Researcher: The target is cyanobacterial fasciclin: MPDIVDTAINAGSFNTLVTAITTAGLDTALKGSGPFTVFAPTDEAFSKLVSGTVESLLQDIPKLRQILEYHVVSGKVMAADVVKQNSVPTVEGSSLKIDASNGVKVNDATVVTPDVAADNGVIHAIDTVLIP

The starting nanobody is: QVQLQESGGGLVQPGGSLRLSCAASGFSFSYLAQSWVRQAPGEGREWVSTIPRKSGRTYYADSVEGRFTIARDNVKNTLYLLMDSLKSDDTAVYYCARLEYDPDRGLLAYWGQGTQVTVSS

Structure prediction before any mutation:
């Protein structure tokens, strides 16, 4: 079973995320033993950002890394476990606010495809980029 | 169309130095950053270094910081990786990449074919 990074590559809808992870130097960490939970914005989620946002983040690699780490949670947290919590701490250090009253929301993002299995964790596809 | 070709790899003893080059043919004002990434046999890709086009600040993975230097020559359209104090753990195929953003297709990376670096006594 592929790791989180290869699983995201194979899915075909996370091209911006995968390229950003590589550029920011997170792919080595995310190929580790984990386990990890990644709230993965789709390419559509990235297209919702204000024009120029991705370009600006690529000029400031530490900021890009911080934003990407806000999408990563230590441990394997399945959607059934996410919904039991009011908040979830991220690798970035700040927490995500969970709202499970109508589907599953993480901050302002909706989980569109939960529980995508990977060898070293789980991916939850989201429709909006998480900004700390 | 941008094409990238790495060169300068080879066999070197521990503690040695190499300079990798990445010659770009074609031209694009839309590129955002250039990077070096490496891959050892049986392992995933490991980011090495990035230089954004506009800011020109240099960023390095912890494993290479202080030993490697990314540099660019905009006249020759060439990216360099100067590698000092090489260790056996640096053995890998080294790839250069040029990054562009297209709102319809996302963040695109153009990769070279790679150059082998082997650090062995």
């Amino acid at each position: 079973m592929p790791d989180i990074v290869d699983t995201a590559i194979n899915a075909g809808s996370f091209n911006t995320l995968v390229t950003a992870i590589t550029t920011a130097g997170l792919d080595t960490a995310l190929k580790g033993s984990g386990p990890f939970t990644v709230f993965a914005p789709t390419d559509e989620a990235f297209s919702k950002l204000v024009s120029g946002t991705v370009e600006s983040l690529l000029q400031d690699i530490p900021k890009l890394r911080q934003i990407l780490e806000y999408h990563v949670v230590s441990g394997k947290v399945m959607a059934a476990d996410v919904v039991k919590q009011n908040s979830v701490p991220t690798v970035e250090g700040s927490s995500l606010k969970i709202d499970a009253s109508n589907g599953v929301k993480v901050n302002d993002a909706t989980v569109v495809t939960p529980d995508v299995a990977a060898d070293n964790g789980v991916i939850h596809a989201i429709d909006t980029v998480l900004i700390p | 169309q941008v094409q990238l070709q790495e060169s300068g790899g080879g066999l070197v003893q521990p503690g040695g130095s190499l300079r990798l080059s990445c010659a770009a043919s074609g031209f694009s004002f839309s590129y955002l950053a250039q990077s070096w990434v490496r891959q050892a046999p049986g392992e995933g890709r490991e980011w090495v270094s990035t230089i954004p086009r506009k800011s020109g600040r240099t960023y390095y993975a912890d494993s290479v910081e202080g030993r490697f230097t990314i540099a660019r020559d905009n006249v020759k359209n060439t990216l360099y990786l100067l590698m000092d104090s090489l260790k056996s753990d640096d053995t890998a195929v080294y790839y250069c990449a040029r990054l562009e953003y297209d709102p319809d297709r996302g963040l695109l990376a153009y990769w070279g074919q790679g150059t082998q670096v082997t650090v062995s006594s």

Modeller: All structures and outcomes here are computed, not measured, with each design judged at its predicted interface.

Researcher: The binder's Tyr101, in CDR3, lies against the target's Val54 and Glu55. What does Tyr101→Asn do?

Modeller: The modelled interaction gets much weaker, and the nanobody has no reliable placement. Asparagine is probably too short and polar to cover that helical surface.

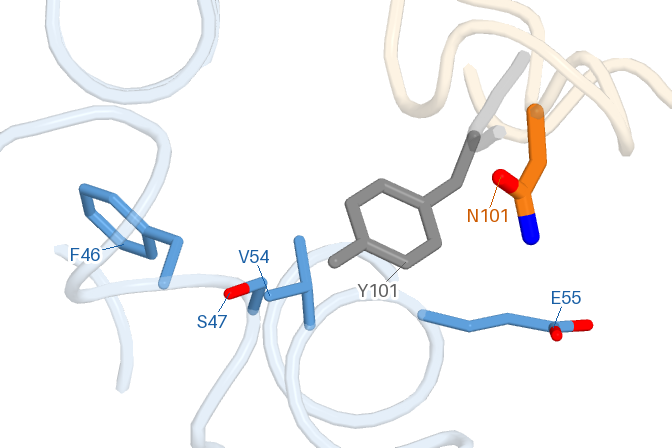
Tyr101→Asn, with the old side chain gray, the new one orange, and target residues including Val54 and Glu55 blue. Each close-up shows one of several predicted models, with close polar atoms joined by dashes; only those that persist from model to model count as bonds in the text.

Researcher: Also in CDR3, Leu107 contacts target Thr16, Thr19, Ala20 and Leu58, and its backbone hydrogen-bonds to both threonines. What about Leu107→Tyr?

Modeller: That is predicted to diminish binding sharply. No dependable arrangement emerges, perhaps because a long, rigid ring cannot fit where leucine sits between helices.

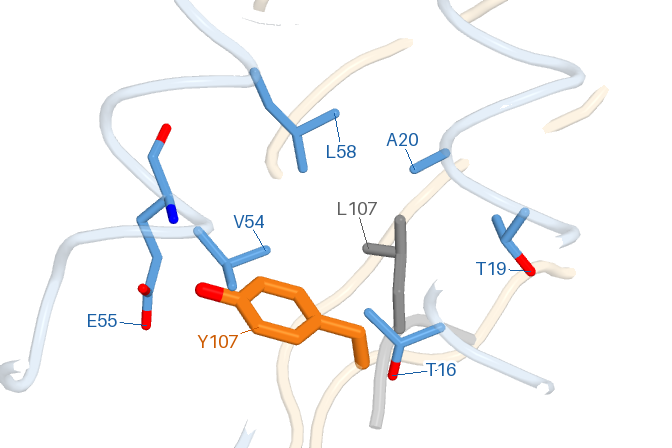
Leu107→Tyr laid onto the earlier pose, near target Thr16, Thr19, Ala20 and Leu58.

Researcher: In CDR1, Leu32 rests against target Glu55 and Leu58, with a backbone hydrogen bond to Gln59. How does Leu32→Phe fare?

Modeller: The modelled interaction becomes far weaker, and the binding geometry is uncertain. The ring may be too bulky for this spot.

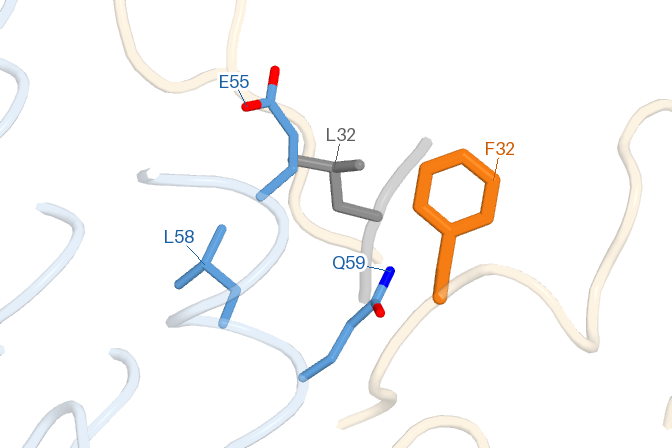
Leu32→Phe beside target Glu55, Leu58 and Gln59.

Researcher: And Leu32→Val, starting from those same contacts?

Modeller: It is predicted to boost binding, so this design becomes the incumbent. Valine keeps the contacts with target Glu55 and Leu58 and the bond to Gln59. The partners alone don't explain the gain, though a shorter side chain may let the loop settle more comfortably.

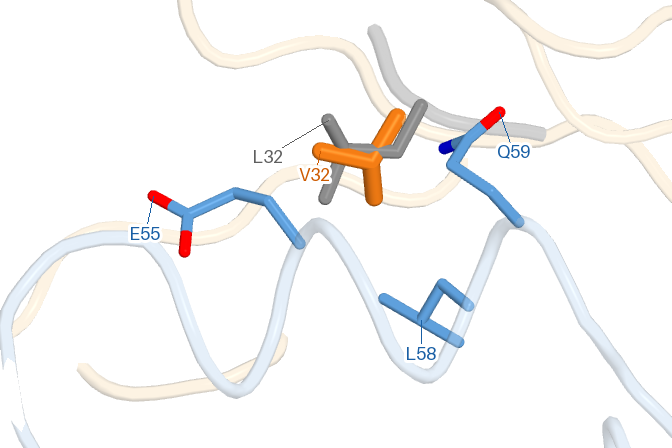
Leu32→Val beside target Glu55, Leu58 and Gln59.

Researcher: With valine now against target Glu55 and Leu58, what does Val32→Trp give?

Modeller: A much weaker modelled interaction, with no trustworthy pose. The large indole probably crowds the target helix.

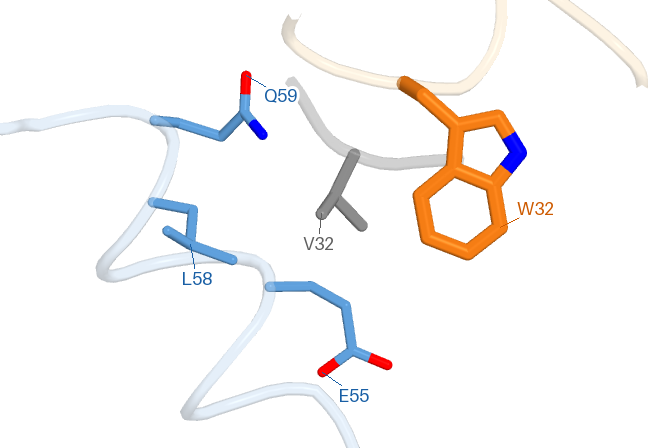
Val32→Trp laid onto the earlier pose, near target Glu55, Leu58 and Gln59.

Researcher: How about Val32→Tyr, facing the same residues?

Modeller: Predicted binding diminishes greatly, and the placement is again unresolved. A hydroxyl seems not to compensate for the ring's bulk, and Val32 stays.

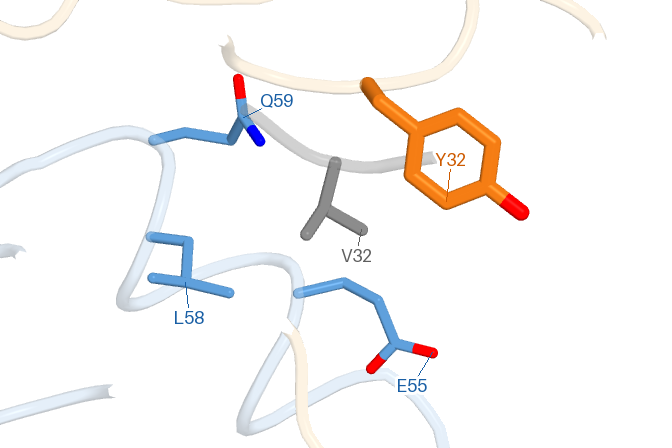
Val32→Tyr laid onto the earlier pose, near target Glu55, Leu58 and Gln59.

Researcher: Back at the binder's Tyr101, which covers target Val54 and Glu55, what happens with Tyr101→Met?

Modeller: The modelled interaction gets stronger, and Met101 joins Val32 in the incumbent. Methionine touches the same residues. Its flexible, nonpolar chain may conform better to the target's valine and the carbon stem of its glutamate.

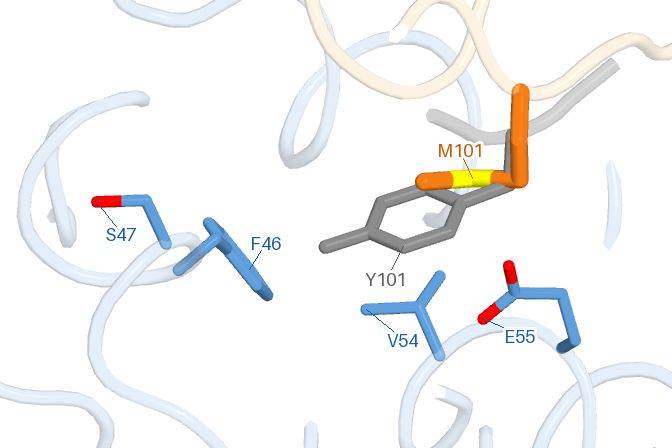
Tyr101→Met near target Phe46, Ser47, Val54 and Glu55.

Researcher: With Met101 present, Val32 still meets target Glu55, Leu58 and Gln59. What does Val32→Trp do now?

Modeller: It is again predicted to diminish binding severely, leaving no credible pose. The CDR3 change apparently opens no extra room at CDR1.

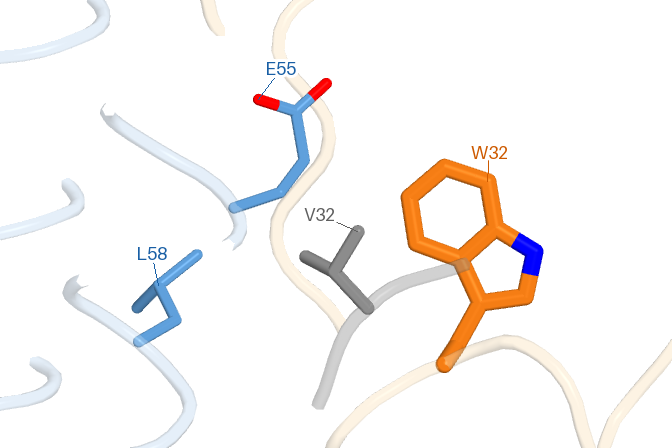
Val32→Trp laid onto the earlier pose, near target Glu55 and Leu58.

Researcher: In CDR2, Ser55 hydrogen-bonds to target Gln59 through its own backbone, and also bonds to that residue's backbone. What follows from Ser55→Arg?

Modeller: The modelled interaction weakens greatly. Arginine makes no consistent contact with the target, suggesting that this close pairing depends on a small side chain.

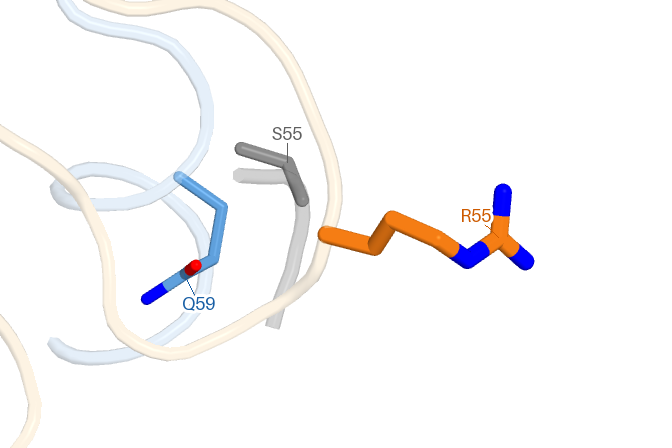
Ser55→Arg beside target Gln59.

Researcher: Gly106 in CDR3 only grazes target Thr16. How does Gly106→Asn compare?

Modeller: Predicted binding falls a long way. Asparagine just brushes target Thr16 and Asp43, so the contacts don't explain it. Glycine may permit a loop shape that positions the neighbouring Leu107.

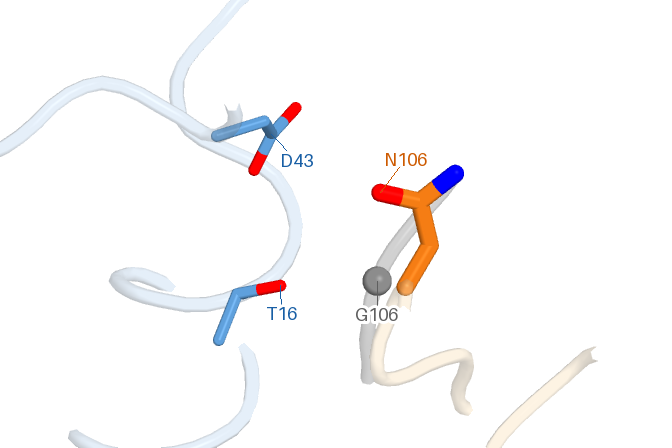
Gly106→Asn near target Thr16 and Asp43.

Researcher: Pro52 in CDR2 sits against target Leu58 and Gln59. What about Pro52→Val?

Modeller: The modelled interaction is much weaker, with no clear docking position. Valine is similar in size, so the loss may reflect proline's ring shape and its restraint on the backbone.

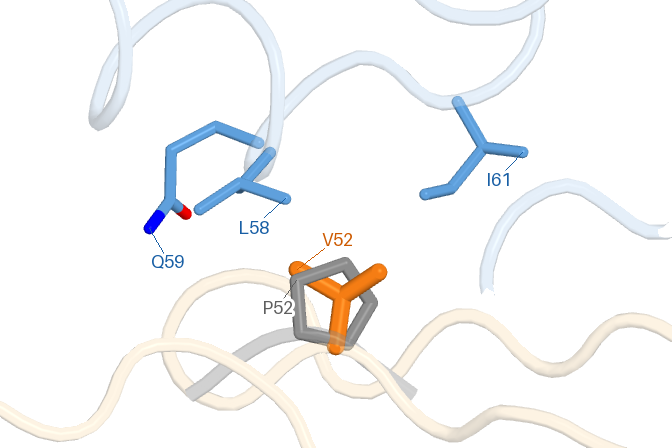
Pro52→Val near target Leu58, Gln59 and Ile61.

Researcher: And Val32→Tyr in the Met101 incumbent, where valine meets target Glu55, Leu58 and Gln59?

Modeller: It is predicted to diminish binding heavily here too. The pose is uncertain, and crowding remains the likely cause.

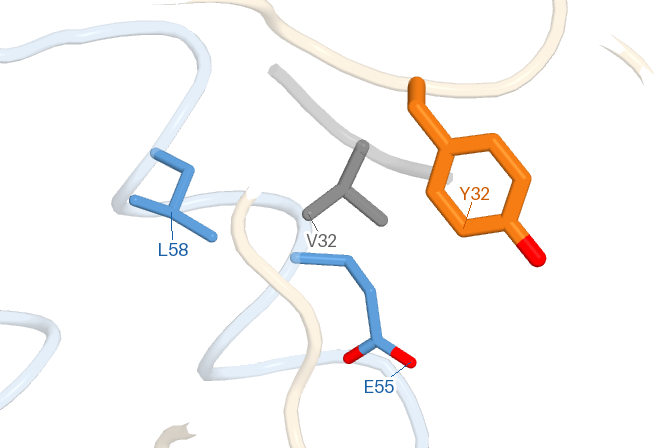
Val32→Tyr laid onto the earlier pose, near target Glu55 and Leu58.

Researcher: The incumbent's Leu99, in CDR3, touches target Thr19 and Thr23. What does Leu99→Ile do?

Modeller: It boosts predicted binding, and Ile99 is carried forward. Isoleucine keeps only the Thr19 contact. The binder's Trp47 and Thr50 also lose their packing against target Thr23, and its Tyr59 loses a hydrogen bond to the target's Gln59 backbone. Those losses don't explain a gain; possibly isoleucine's branching near the backbone steadies the base of the loop.

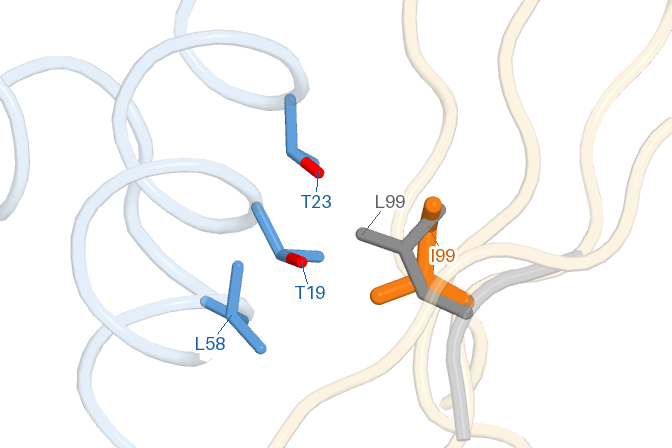
Leu99→Ile near target Thr19, Thr23 and Leu58.

Researcher: The binder's Met101 spans target Val54 and Glu55. How does Met101→Leu fare?

Modeller: The modelled interaction gets far weaker. Leucine loses Val54 and hardly reaches Glu55, although the binder's Lys54 gains a salt bridge to that glutamate. Being nonpolar seems insufficient here without the reach of methionine or tyrosine.

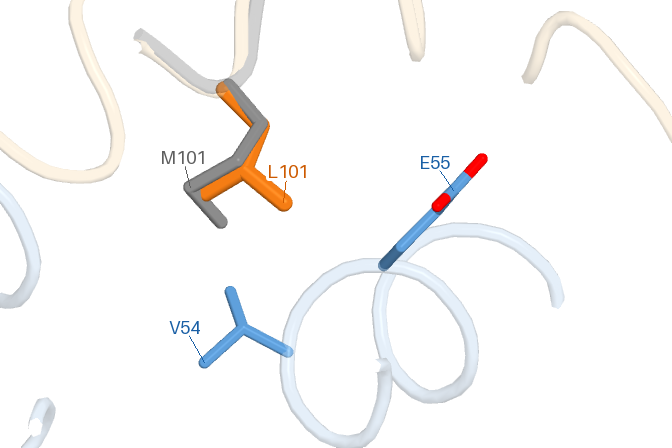
Met101→Leu beside target Val54 and Glu55.

Researcher: Thr50 in CDR2 hydrogen-bonds to the target's Thr23 backbone and touches its Ile61. What comes of Thr50→Trp?

Modeller: A large drop in predicted binding. Tryptophan contacts target Thr23, Ala24, Leu58 and Ile61, and bonds to the backbone of Leu58 instead of Thr23. Meanwhile, the binder's Val32 and Ser55 each lose a hydrogen bond to target Gln59, and its Leu107 leaves target Ala20. The ring probably makes its own contacts by displacing the surrounding interface.

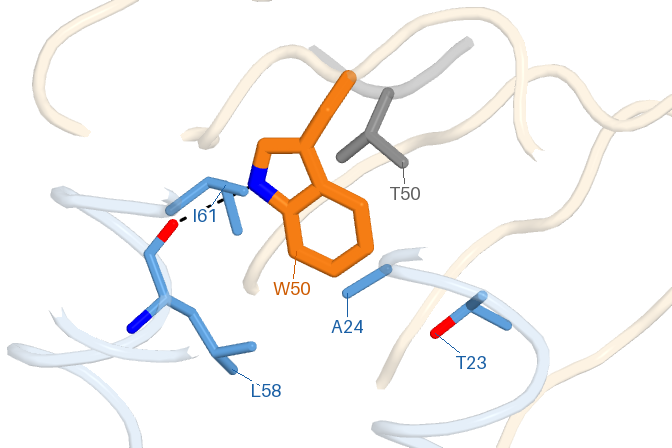
Thr50→Trp among target Thr23, Ala24, Leu58 and Ile61.

Researcher: From that same threonine between target Thr23 and Ile61, what about Thr50→His?

Modeller: The modelled interaction again weakens sharply. Histidine touches both residues and likewise bonds to the target's Leu58 backbone. As with tryptophan, the binder's Tyr59 gains a bond to the target's Gln59 backbone. However, binder Ser55 loses its bond to that backbone, Lys54 stops resting against Gln59, and Leu107 loses target Ala20. Even this smaller ring seems to shift the fit.

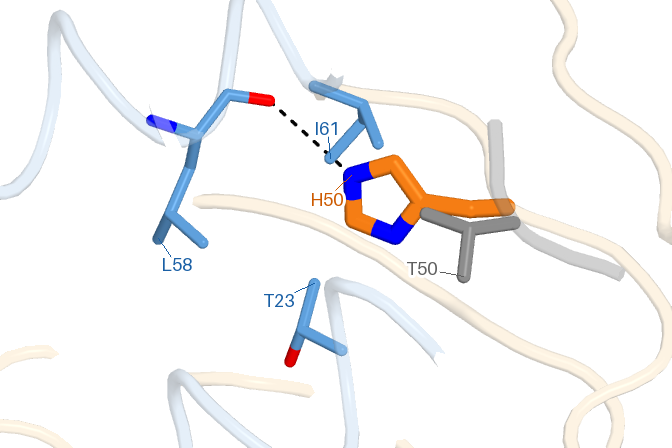
Thr50→His among target Thr23, Leu58 and Ile61.

Researcher: What does Met101→Arg do, where methionine covers target Val54 and Glu55?

Modeller: It is predicted to diminish binding greatly. Arginine lies along Glu55 but misses Val54, and the binder's Leu107 loses target Ala20. Covering the valine appears to matter more than offering the glutamate an opposite charge.

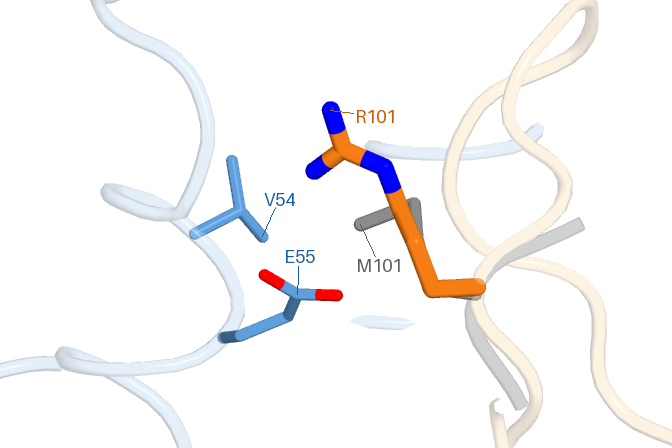
Met101→Arg beside target Val54 and Glu55.

Researcher: And Pro52→Asn, where proline meets target Leu58 and Gln59?

Modeller: The modelled interaction becomes much weaker, and the nanobody cannot be placed reliably. Like valine, asparagine lacks the ring that probably holds CDR2 in shape.

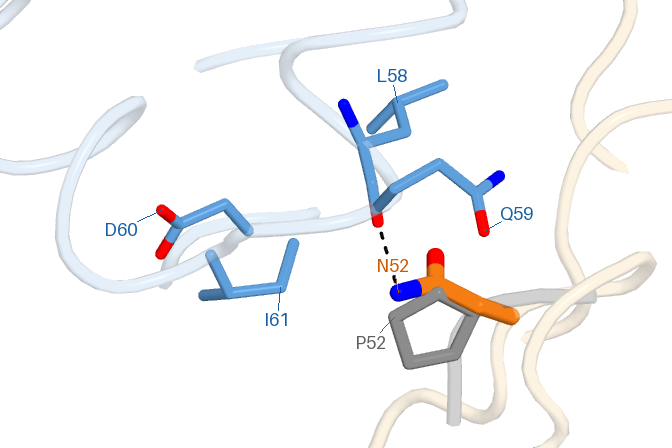
Pro52→Asn near target Leu58, Gln59, Asp60 and Ile61.

Researcher: Which design is best overall?

Modeller: The one carrying Leu32→Val, Tyr101→Met and Leu99→Ile. Its interface is confidently predicted, and its modelled interaction is far stronger than that of the starting design. Its sequence is: QVQLQESGGGLVQPGGSLRLSCAASGFSFSYVAQSWVRQAPGEGREWVSTIPRKSGRTYYADSVEGRFTIARDNVKNTLYLLMDSLKSDDTAVYYCARIEMDPDRGLLAYWGQGTQVTVSS

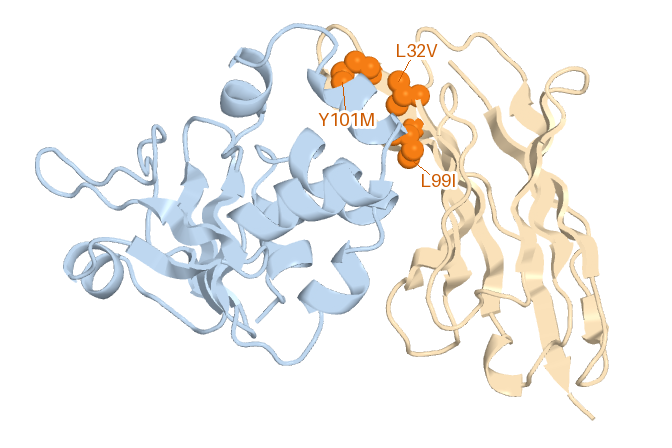
The final complex, with the target pale blue, the binder pale orange, and the changed side chains Val32, Ile99 and Met101 as orange spheres.

Researcher: What does this target want from a binder?

Modeller: The predictions favor closely fitted, mostly nonpolar side chains against its helices, supported by backbone hydrogen bonds. In CDR3, that means Leu107 bridging target Thr16, Thr19 and Ala20 to Val54 and Leu58, with glycine before it. Ile99 meets target Thr19, and a long, flexible, uncharged Met101 covers target Val54 and Glu55.

Around target Leu58 and Gln59, they favor a compact Val32, a rigid Pro52 and a small Ser55, with the binder's Lys54 adding a backbone hydrogen bond. A small, polar Thr50 and framework Trp47 bond to the target's Thr23 backbone. The binder's Tyr59 covers target Ile61 and Pro62, and its Trp111 touches target Thr22, though no design varies Trp47, Lys54, Tyr59 or Trp111.

In the binder, the predictions argue against aromatic rings at 32, 50 and 107, shorter or positively charged side chains at 101, arginine at 55, and giving up Pro52 or Gly106. Extra contacts at one position are a poor trade when they disturb the fit elsewhere.